Side-chain chemistry at a minibinder interface with BlaR1

A binder for this site on the bacterial regulatory protein BlaR1 faces a mixed surface, where aliphatic and aromatic side chains from helices and strands lie among lysines and an arginine. It must shield the nonpolar groups from water without crowding them or burying charges unpaired. The starting design, a minibinder of 81 residues, lays its first helix across the site, with some support from its third. All structures and outcomes described here are computed, and none comes from an experiment.

Target sequence, possibly only part of the protein: MKSLLYLKYLKKQSLYLNENEKNKIDTILFNHQYKKNIVIRKAETIQSPITFWYGKYIILIPSSYFKSVIDKRLKYIILH

Starting binder: SPPPPPEGMSPEELEAMRIAMELAYALIRDQRRAEAEEEEEESEEERELERDFDRAYENFRRNNYSPEAYRELLEAMRRFA

A model of the two together, with the target as the first chain:
Amino acid sequence: MKSLLYLKYLKKQSLYLNENEKNKIDTILFNHQYKKNIVIRKAETIQSPITFWYGKYIILIPSSYFKSVIDKRLKYIILH
Amino acid sequence: SPPPPPEGMSPEELEAMRIAMELAYALIRDQRRAEAEEEEEESEEERELERDFDRAYENFRRNNYSPEAYRELLEAMRRFA
């Protein structure tokens, strides 16, 4: 049996896109309107995109793909 | 509990896979463009990883049902991103 518990975990760990992130994906996709049973979210716990069915088709994009180089470097500098 | 997944490969599943890869490619390329603007030099190893990533993406676009092309793109993505 495919692990439904694992898929539930992935959905639970998923995060909604903020407004800037949603605008960015809308630009990439040329404002394409998805079918209503497809949702796009992000996750901190994955290193590559995942798609799966859990009530809807869920697309998870690694949160790191949305972070800028400056954001990554600034976090390092601020810690010291 | 969630409903069972549709049997076979539905049009929605194909669309979701396509969207996921298009987003990933564009987002990764955008990050690398921004890094190049702030970095002075790219190593030959980084250029090779970039070529592999672009090649895997092009191959996936030509045949987005190929499990080998999908797996190769995911692996190239992990190495480059």

Each step mutates the incumbent, the best design so far, and is compared with it. Mutations always refer to the binder.

1. I19L leaves predicted affinity about the same. In the first helix, binder Ile19 rests against Leu29, Tyr34 and Ile59 of the target. Leucine keeps these partners and reaches target His32 and Ile38, while binder Ala20 meets target Ile59. The patch seems to accept either isomer, and the longer list of contacts brings no evident benefit. The incumbent keeps Ile19.

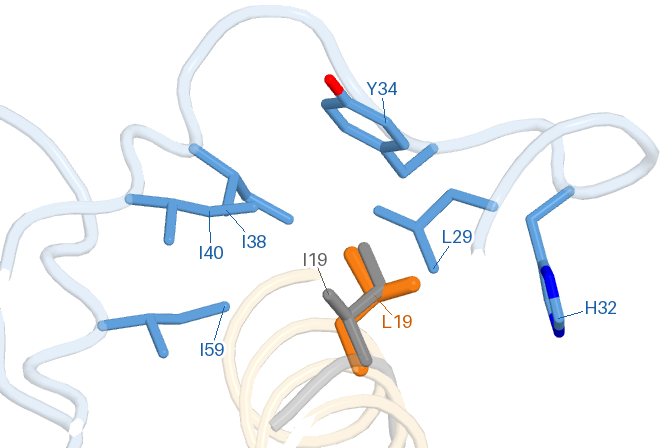
I19L is shown beside target Leu29, His32, Tyr34, Ile38 and Ile59, with the old side chain gray, the new one orange and the target's residues blue. Only one of the repeated predictions is pictured each time, with dashes for its possible hydrogen bonds; some don't hold up in repeat predictions, and the text doesn't count them.

2. E13M is predicted to strengthen binding. Binder Glu13, early in the first helix, touches only target Tyr57, whereas methionine also reaches Phe52. Nearby, binder Met17 gains contact with target Thr51, and Ala20 with target Ile59. A flexible, uncharged side chain probably suits these aromatic strand residues better than a carboxylate, which is costly to remove from water. This variant becomes the incumbent.

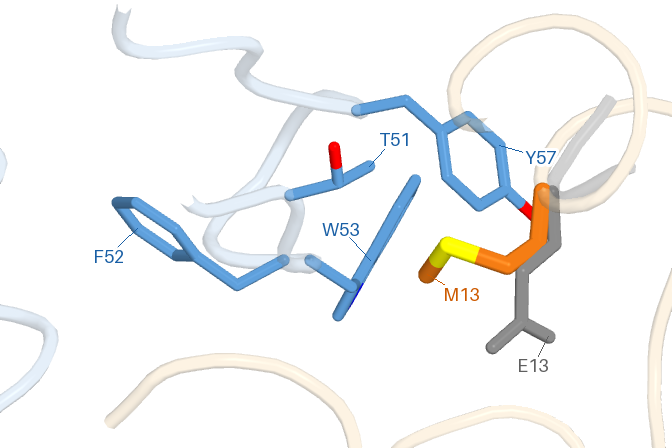
E13M is shown with target Thr51, Phe52, Trp53 and Tyr57.

3. A26M/E40R makes no appreciable difference in silico. Methionine at binder position 26 touches target Ile28, just as alanine does, so the extra length finds no new partner. Loop position 40 has no steady target contact with either charge. Binder Glu22 gains contact with target Leu29, but neither mutation is kept.

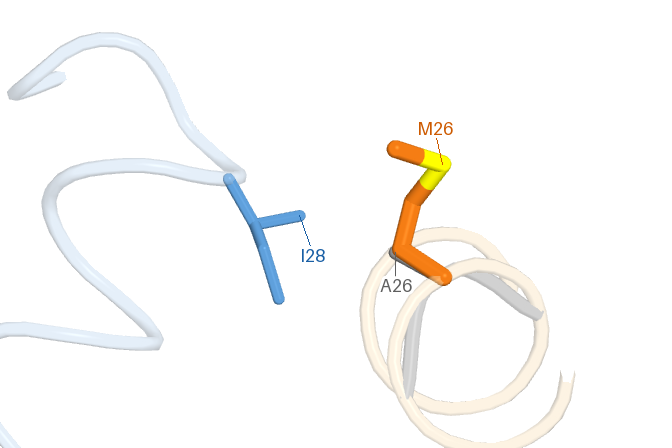
A26M is shown with target Ile28.

4. L23I/E39G/E50L gives higher predicted affinity. Binder residue 23 sits in an aliphatic cluster, and isoleucine retains target Ile25, Leu29 and Ile40 while exchanging Ile28 for Ile61. Positions 39, in a loop, and 50, in the second helix, lack steady target contacts before and after. Toward the binder's far end, Tyr70 gains a hydrogen bond to target Thr51 and Leu74 meets target Pro49, although Met77 and Ala81 leave target Tyr65. Isoleucine's branching may fit the cluster better, but its share cannot be separated from the removal of two glutamates. All three mutations are carried forward.

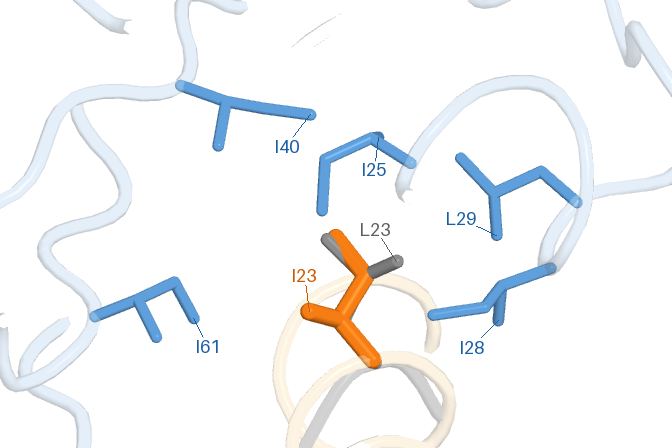
L23I is shown among target Ile25, Ile28, Leu29, Ile40 and Ile61.

5. F60W underperforms the incumbent in silico. Neither ring at this second-helix position makes steady contact with the target. Yet binder Tyr70 and Arg78 lose their hydrogen bonds to target Thr51 and Ser48, and binder Pro2 leaves target Tyr54. The larger indole may disturb the binder's own packing and so shift the third helix. Phe60 stays.

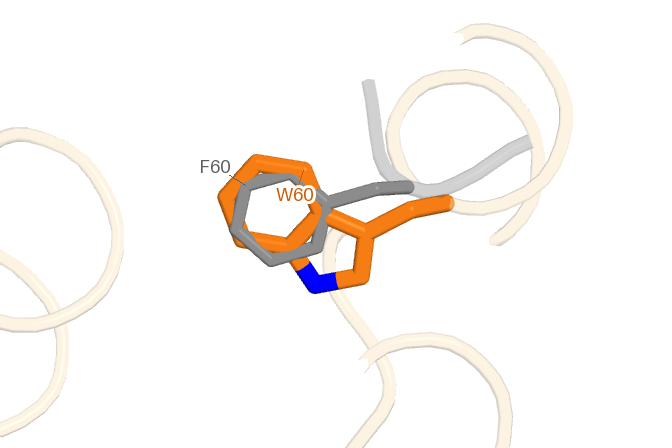
F60W is shown with no target residue close enough to be drawn.

6. E15L/I28F is predicted to bind far more weakly. Leucine at binder position 15 keeps the glutamate's contact with target Ile38 and adds Lys35. Further along the helix, binder Ile28 lies against target Tyr65, but phenylalanine finds no steady partner, and binder Gln31 also slips off that tyrosine. These losses suggest that the rigid ring fits poorly, although the paired test cannot clear Leu15. Both mutations are dropped.

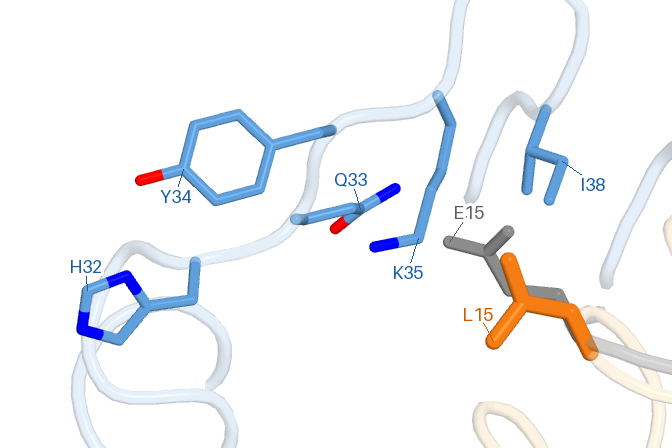
E15L is shown with target His32, Gln33, Tyr34, Lys35 and Ile38.

7. Q31N lowers predicted affinity. Binder Gln31, in the first helix, hydrogen bonds to the backbone of target Ser64, Tyr65 and Lys67 and also leans against Tyr65. Asparagine keeps only the bond to the Tyr65 backbone. It offers the same amide on a chain one methylene shorter, so the likely problem is reach. A new contact between binder Ala16 and target Ile38 does not compensate, and Gln31 is retained.

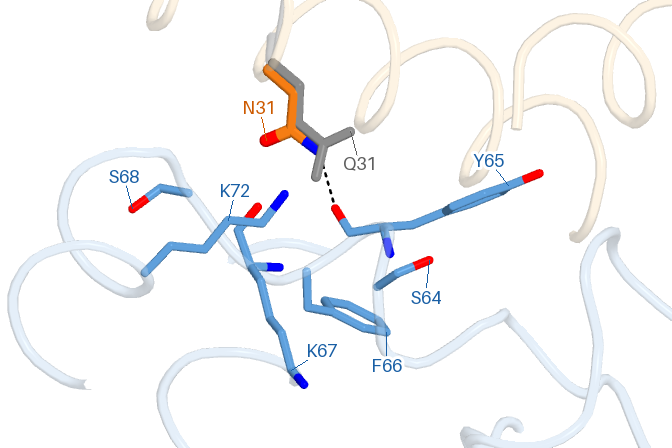
Q31N is shown with target Ser64, Tyr65, Phe66 and Lys67.

8. A16L is predicted to weaken binding. Binder Ala16 faces target Ile59, and leucine extends to the strand residues Ile38, Thr51 and Tyr57 as well. However, binder Ser10 loses its hydrogen bond to target Tyr57, and the binder's terminal residues Pro2 and Ala81 lose their contacts. The added bulk plausibly props the helix away from strands that a methyl group lets it approach closely. Alanine remains.

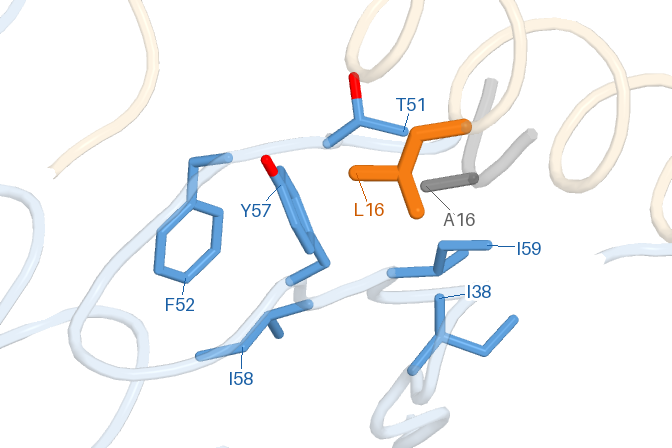
A16L is shown with target Ile38, Thr51, Tyr57 and Ile59.

9. E22Y/Q31Y/Y70M results in weaker predicted binding. Binder Tyr22 makes fuller contact with target Ile28 and Leu29, which the glutamate only grazes. Binder Tyr31 lies against target Lys67, Ser68 and Val69 but forfeits the glutamine's backbone hydrogen bonds. In the third helix, Met70 loses the bond to target Thr51, and binder Leu74, Arg78 and Ala81 also lose contacts. Lost polar interactions may outweigh the new packing, though no single mutation can be blamed. The incumbent is unchanged.

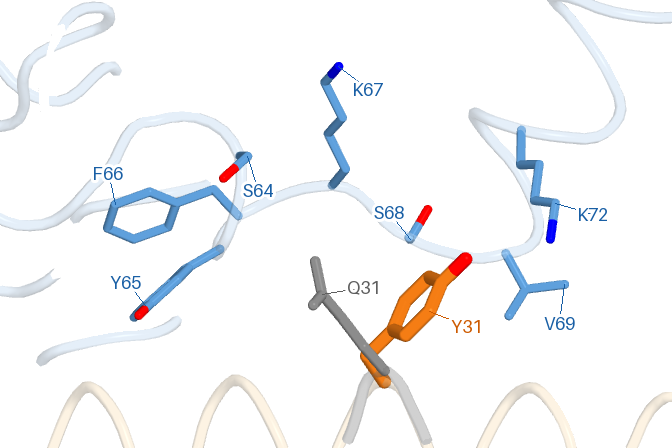
Q31Y is shown with target Ser64, Tyr65, Lys67, Ser68 and Val69.

10. Y70L, on its own, is predicted to bind more weakly. Like methionine, leucine has no hydroxyl to offer target Thr51 and makes no steady target contact. Binder Leu74 again leaves target Pro49, and Arg78 again loses its bond to target Ser48. The repetition suggests that the tyrosine helps position the third helix, through its hydroxyl, its ring or both. Tyr70 is kept.

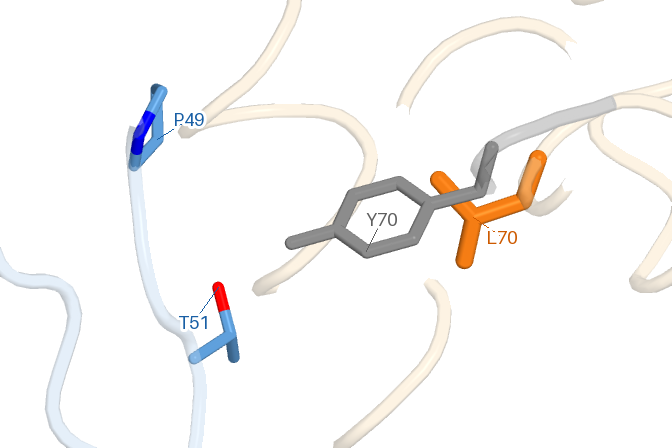
Y70L is shown with target Pro49 and Thr51.

11. E42L/Y65H outperforms the incumbent in silico. Both positions lie in binder loops, and neither has steady target contact before or after. Elsewhere, binder Met77 and Ala81 return to the target's own Tyr65 and binder Ala16 meets target Ile38, while Pro2 and Ala81 leave target Tyr54 and Gln47, respectively. The effect appears indirect, and the contacts do not reveal which mutation is responsible. Both join the incumbent.

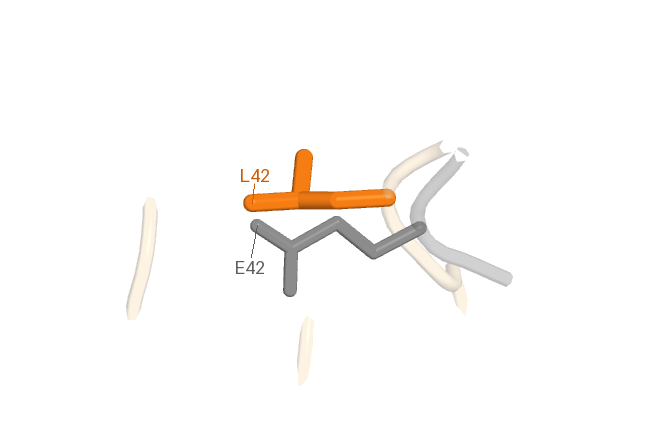
E42L is shown with no target residue near enough to appear.

12. E15V leaves predicted binding essentially level. Binder Glu15 rests against target Ile38, which the shorter valine only brushes. Binder Ala16 loses that same partner, while Pro6 gains target Trp53 and Tyr57. The carboxylate thus seems dispensable, which adds some weight to Phe28 as the cause of the decline in step 6. The incumbent keeps Glu15.

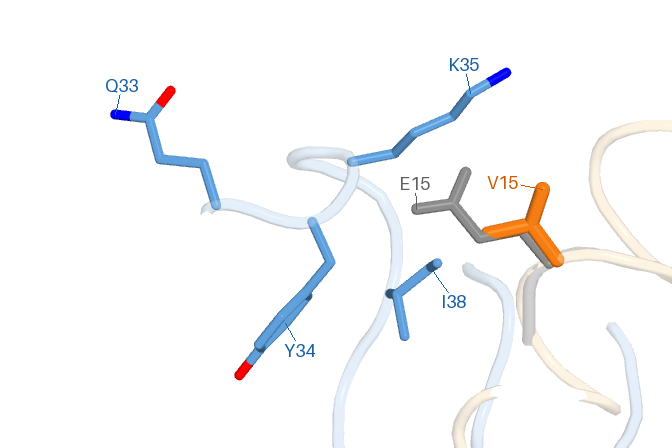
E15V is shown with target Gln33, Tyr34, Lys35 and Ile38.

13. M13E/I19L yields much lower predicted affinity. Binder Met13 spans target Thr51, Phe52 and Tyr57, but the restored glutamate holds only Tyr57, and binder Met17 loses target Thr51 too. Leu19 has the same partners as Ile19. Because I19L alone was neutral in step 1, albeit in an earlier design, the return of a charge beside the aromatic residues is the likelier cause, mirroring step 2. Neither mutation is adopted.

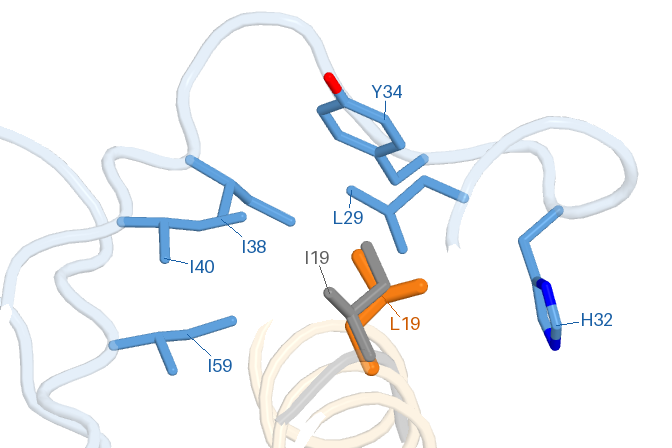
I19L is shown with target Leu29, His32, Tyr34, Ile38, Ile40 and Ile59.

14. I19V performs about as well as the incumbent in silico. Valine at this binder position gives up target Tyr34 but still touches Leu29 and Ile59. Those partners are shared by isoleucine, leucine and valine, so covering them may be all that the position requires. Ile19 remains.

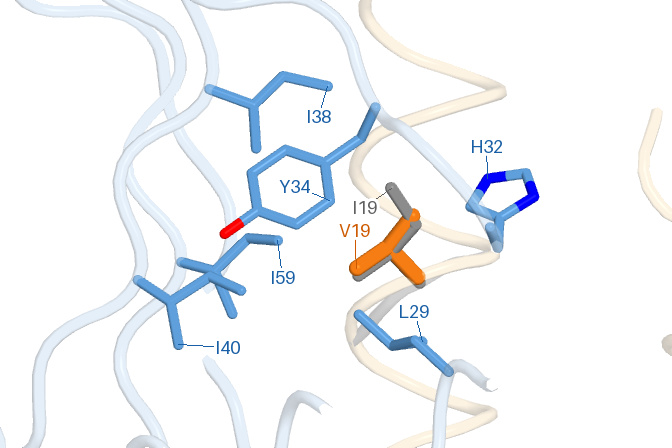
I19V is shown with target Leu29, Tyr34 and Ile59.

15. E22N/A26L is predicted to weaken binding sharply. Binder Asn22 only skims target Ile28 and loses the glutamate's faint contact with Leu29. Binder Leu26, like alanine, touches target Ile28, while binder Met77 and Ala81 leave target Tyr65. These changes explain so large a drop poorly. Methionine at 26 was tolerated in step 3, so size alone is an unlikely reason; leucine's branching or asparagine's low helix propensity could contribute. The pair is discarded.

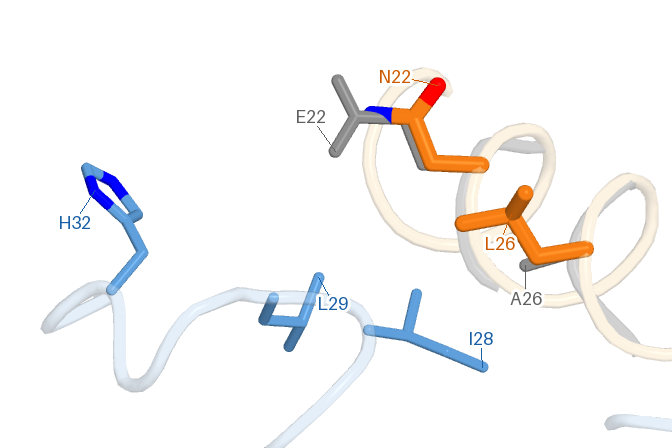
E22N/A26L is shown with target Ile28, Leu29 and His32.

16. A24M underperforms by a wide margin in silico. Binder Ala24 sits against target Pro49 and Tyr65, and methionine adds Ile61 and Pro62. At the same time, binder Met77 and Ala81 lose target Tyr65. The long side chain probably crowds the space where the binder's first and third helices converge on that ring. As at position 16, a residue with more contacts of its own displaces others, and alanine stays.

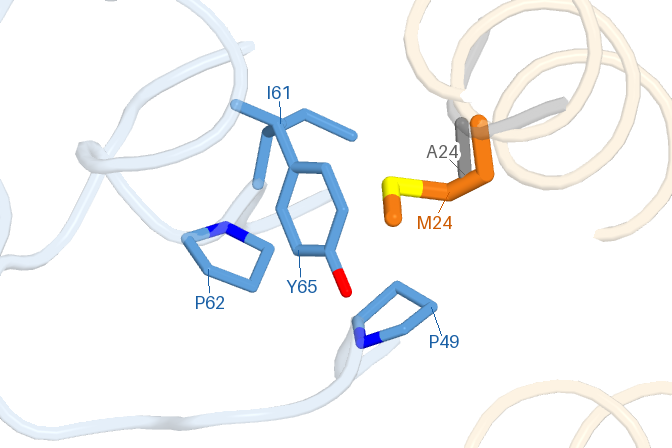
A24M is shown with target Pro49, Ile61, Pro62 and Tyr65.

17. L27F makes predicted binding much weaker. Binder Leu27 nestles among target Lys24, Ile28, Tyr65 and Phe66. Phenylalanine keeps Lys24 and Phe66 and adds Ile25, but loses Ile28 and Tyr65. Further back along the helix, binder Glu15 and Ala16 lose target Ile38, and Ala16 also leaves Ile59. Despite a few new contacts elsewhere, the flat ring seems to unseat the helix. Leu27 is retained.

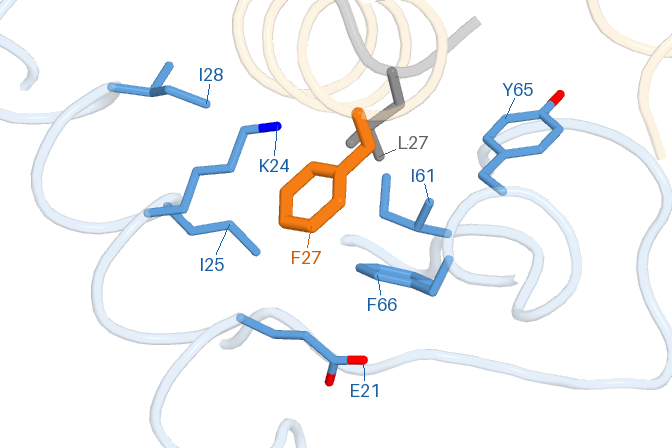
L27F is shown with target Lys24, Ile25, Ile28, Tyr65 and Phe66.

18. I23V/L27F/I28F leads to far lower predicted affinity. In the incumbent, these first-helix residues cover the target's aliphatic cluster along with its Tyr65 and Phe66. The variant cannot be placed on the target with confidence, so its contacts cannot be interpreted. Each phenylalanine has already appeared in a design that fared badly, and the effect of Val23 remains unknown. None is carried forward.

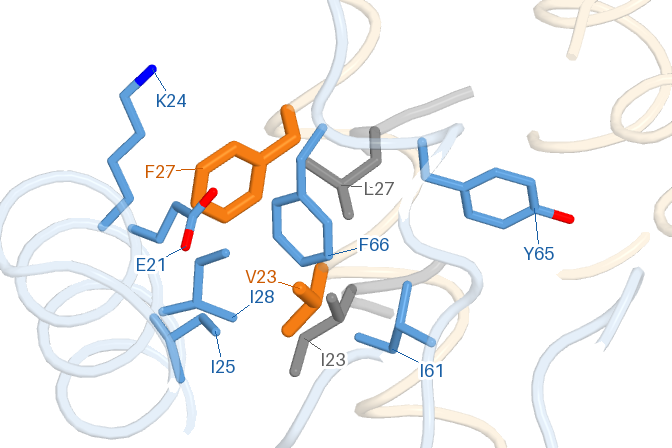
L27F and I23V are shown with target Lys24, Ile25, Ile28, Ile61, Tyr65 and Phe66.

The best design is the incumbent from step 11, which carries E13M/L23I/E39G/E42L/E50L/Y65H. It is predicted to bind far more tightly than the starting design, and its interface is modelled with confidence.

Final binder: SPPPPPEGMSPEMLEAMRIAMEIAYALIRDQRRAEAEEGEELSEEERELLRDFDRAYENFRRNNHSPEAYRELLEAMRRFA

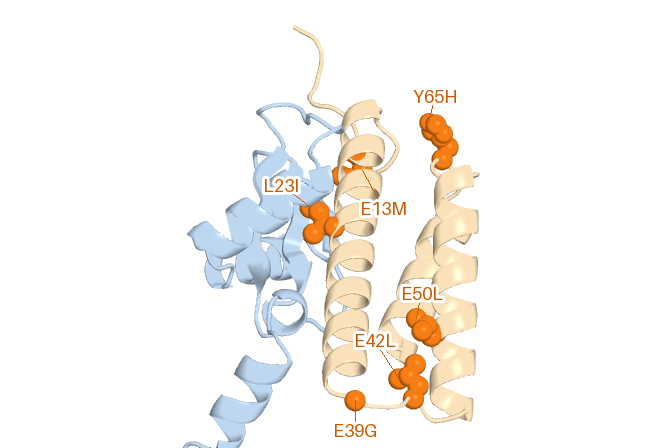
The final complex is shown with the target pale blue, the binder pale orange and the side chains that differ from the start as orange spheres.

For this target, the predictions favor a closely seated helix with a mainly aliphatic face. Binder Met13 suits target Thr51, Phe52 and Tyr57, while Ile23, Leu27 and Ile28 cover the nonpolar surface from target Ile25 and Leu29 to Tyr65 and Phe66. Alanine is preferred at binder positions 16 and 24, and glutamine at 31, where its amide reaches the target backbone. Position 19 accepts isoleucine, leucine or valine, and position 15 accepts glutamate or valine.

Around this core, the final model has binder Met77 and Ala81 against target Tyr65, hydrogen bonds from binder Ser10 and Arg78 to target Tyr57 and Ser48, and salt bridges from binder Glu38 and Glu40 to target Arg73, though none of these is tested in isolation. Binder Phe60 and Tyr70 are worth keeping, even though neither is a steady contact in that model. The predictions argue against glutamate at binder position 13, bulk at 16 or 24, a shorter amide at 31, and phenylalanine at 27 and probably 28. They favor side chains that fit the available space and leave neighboring contacts intact.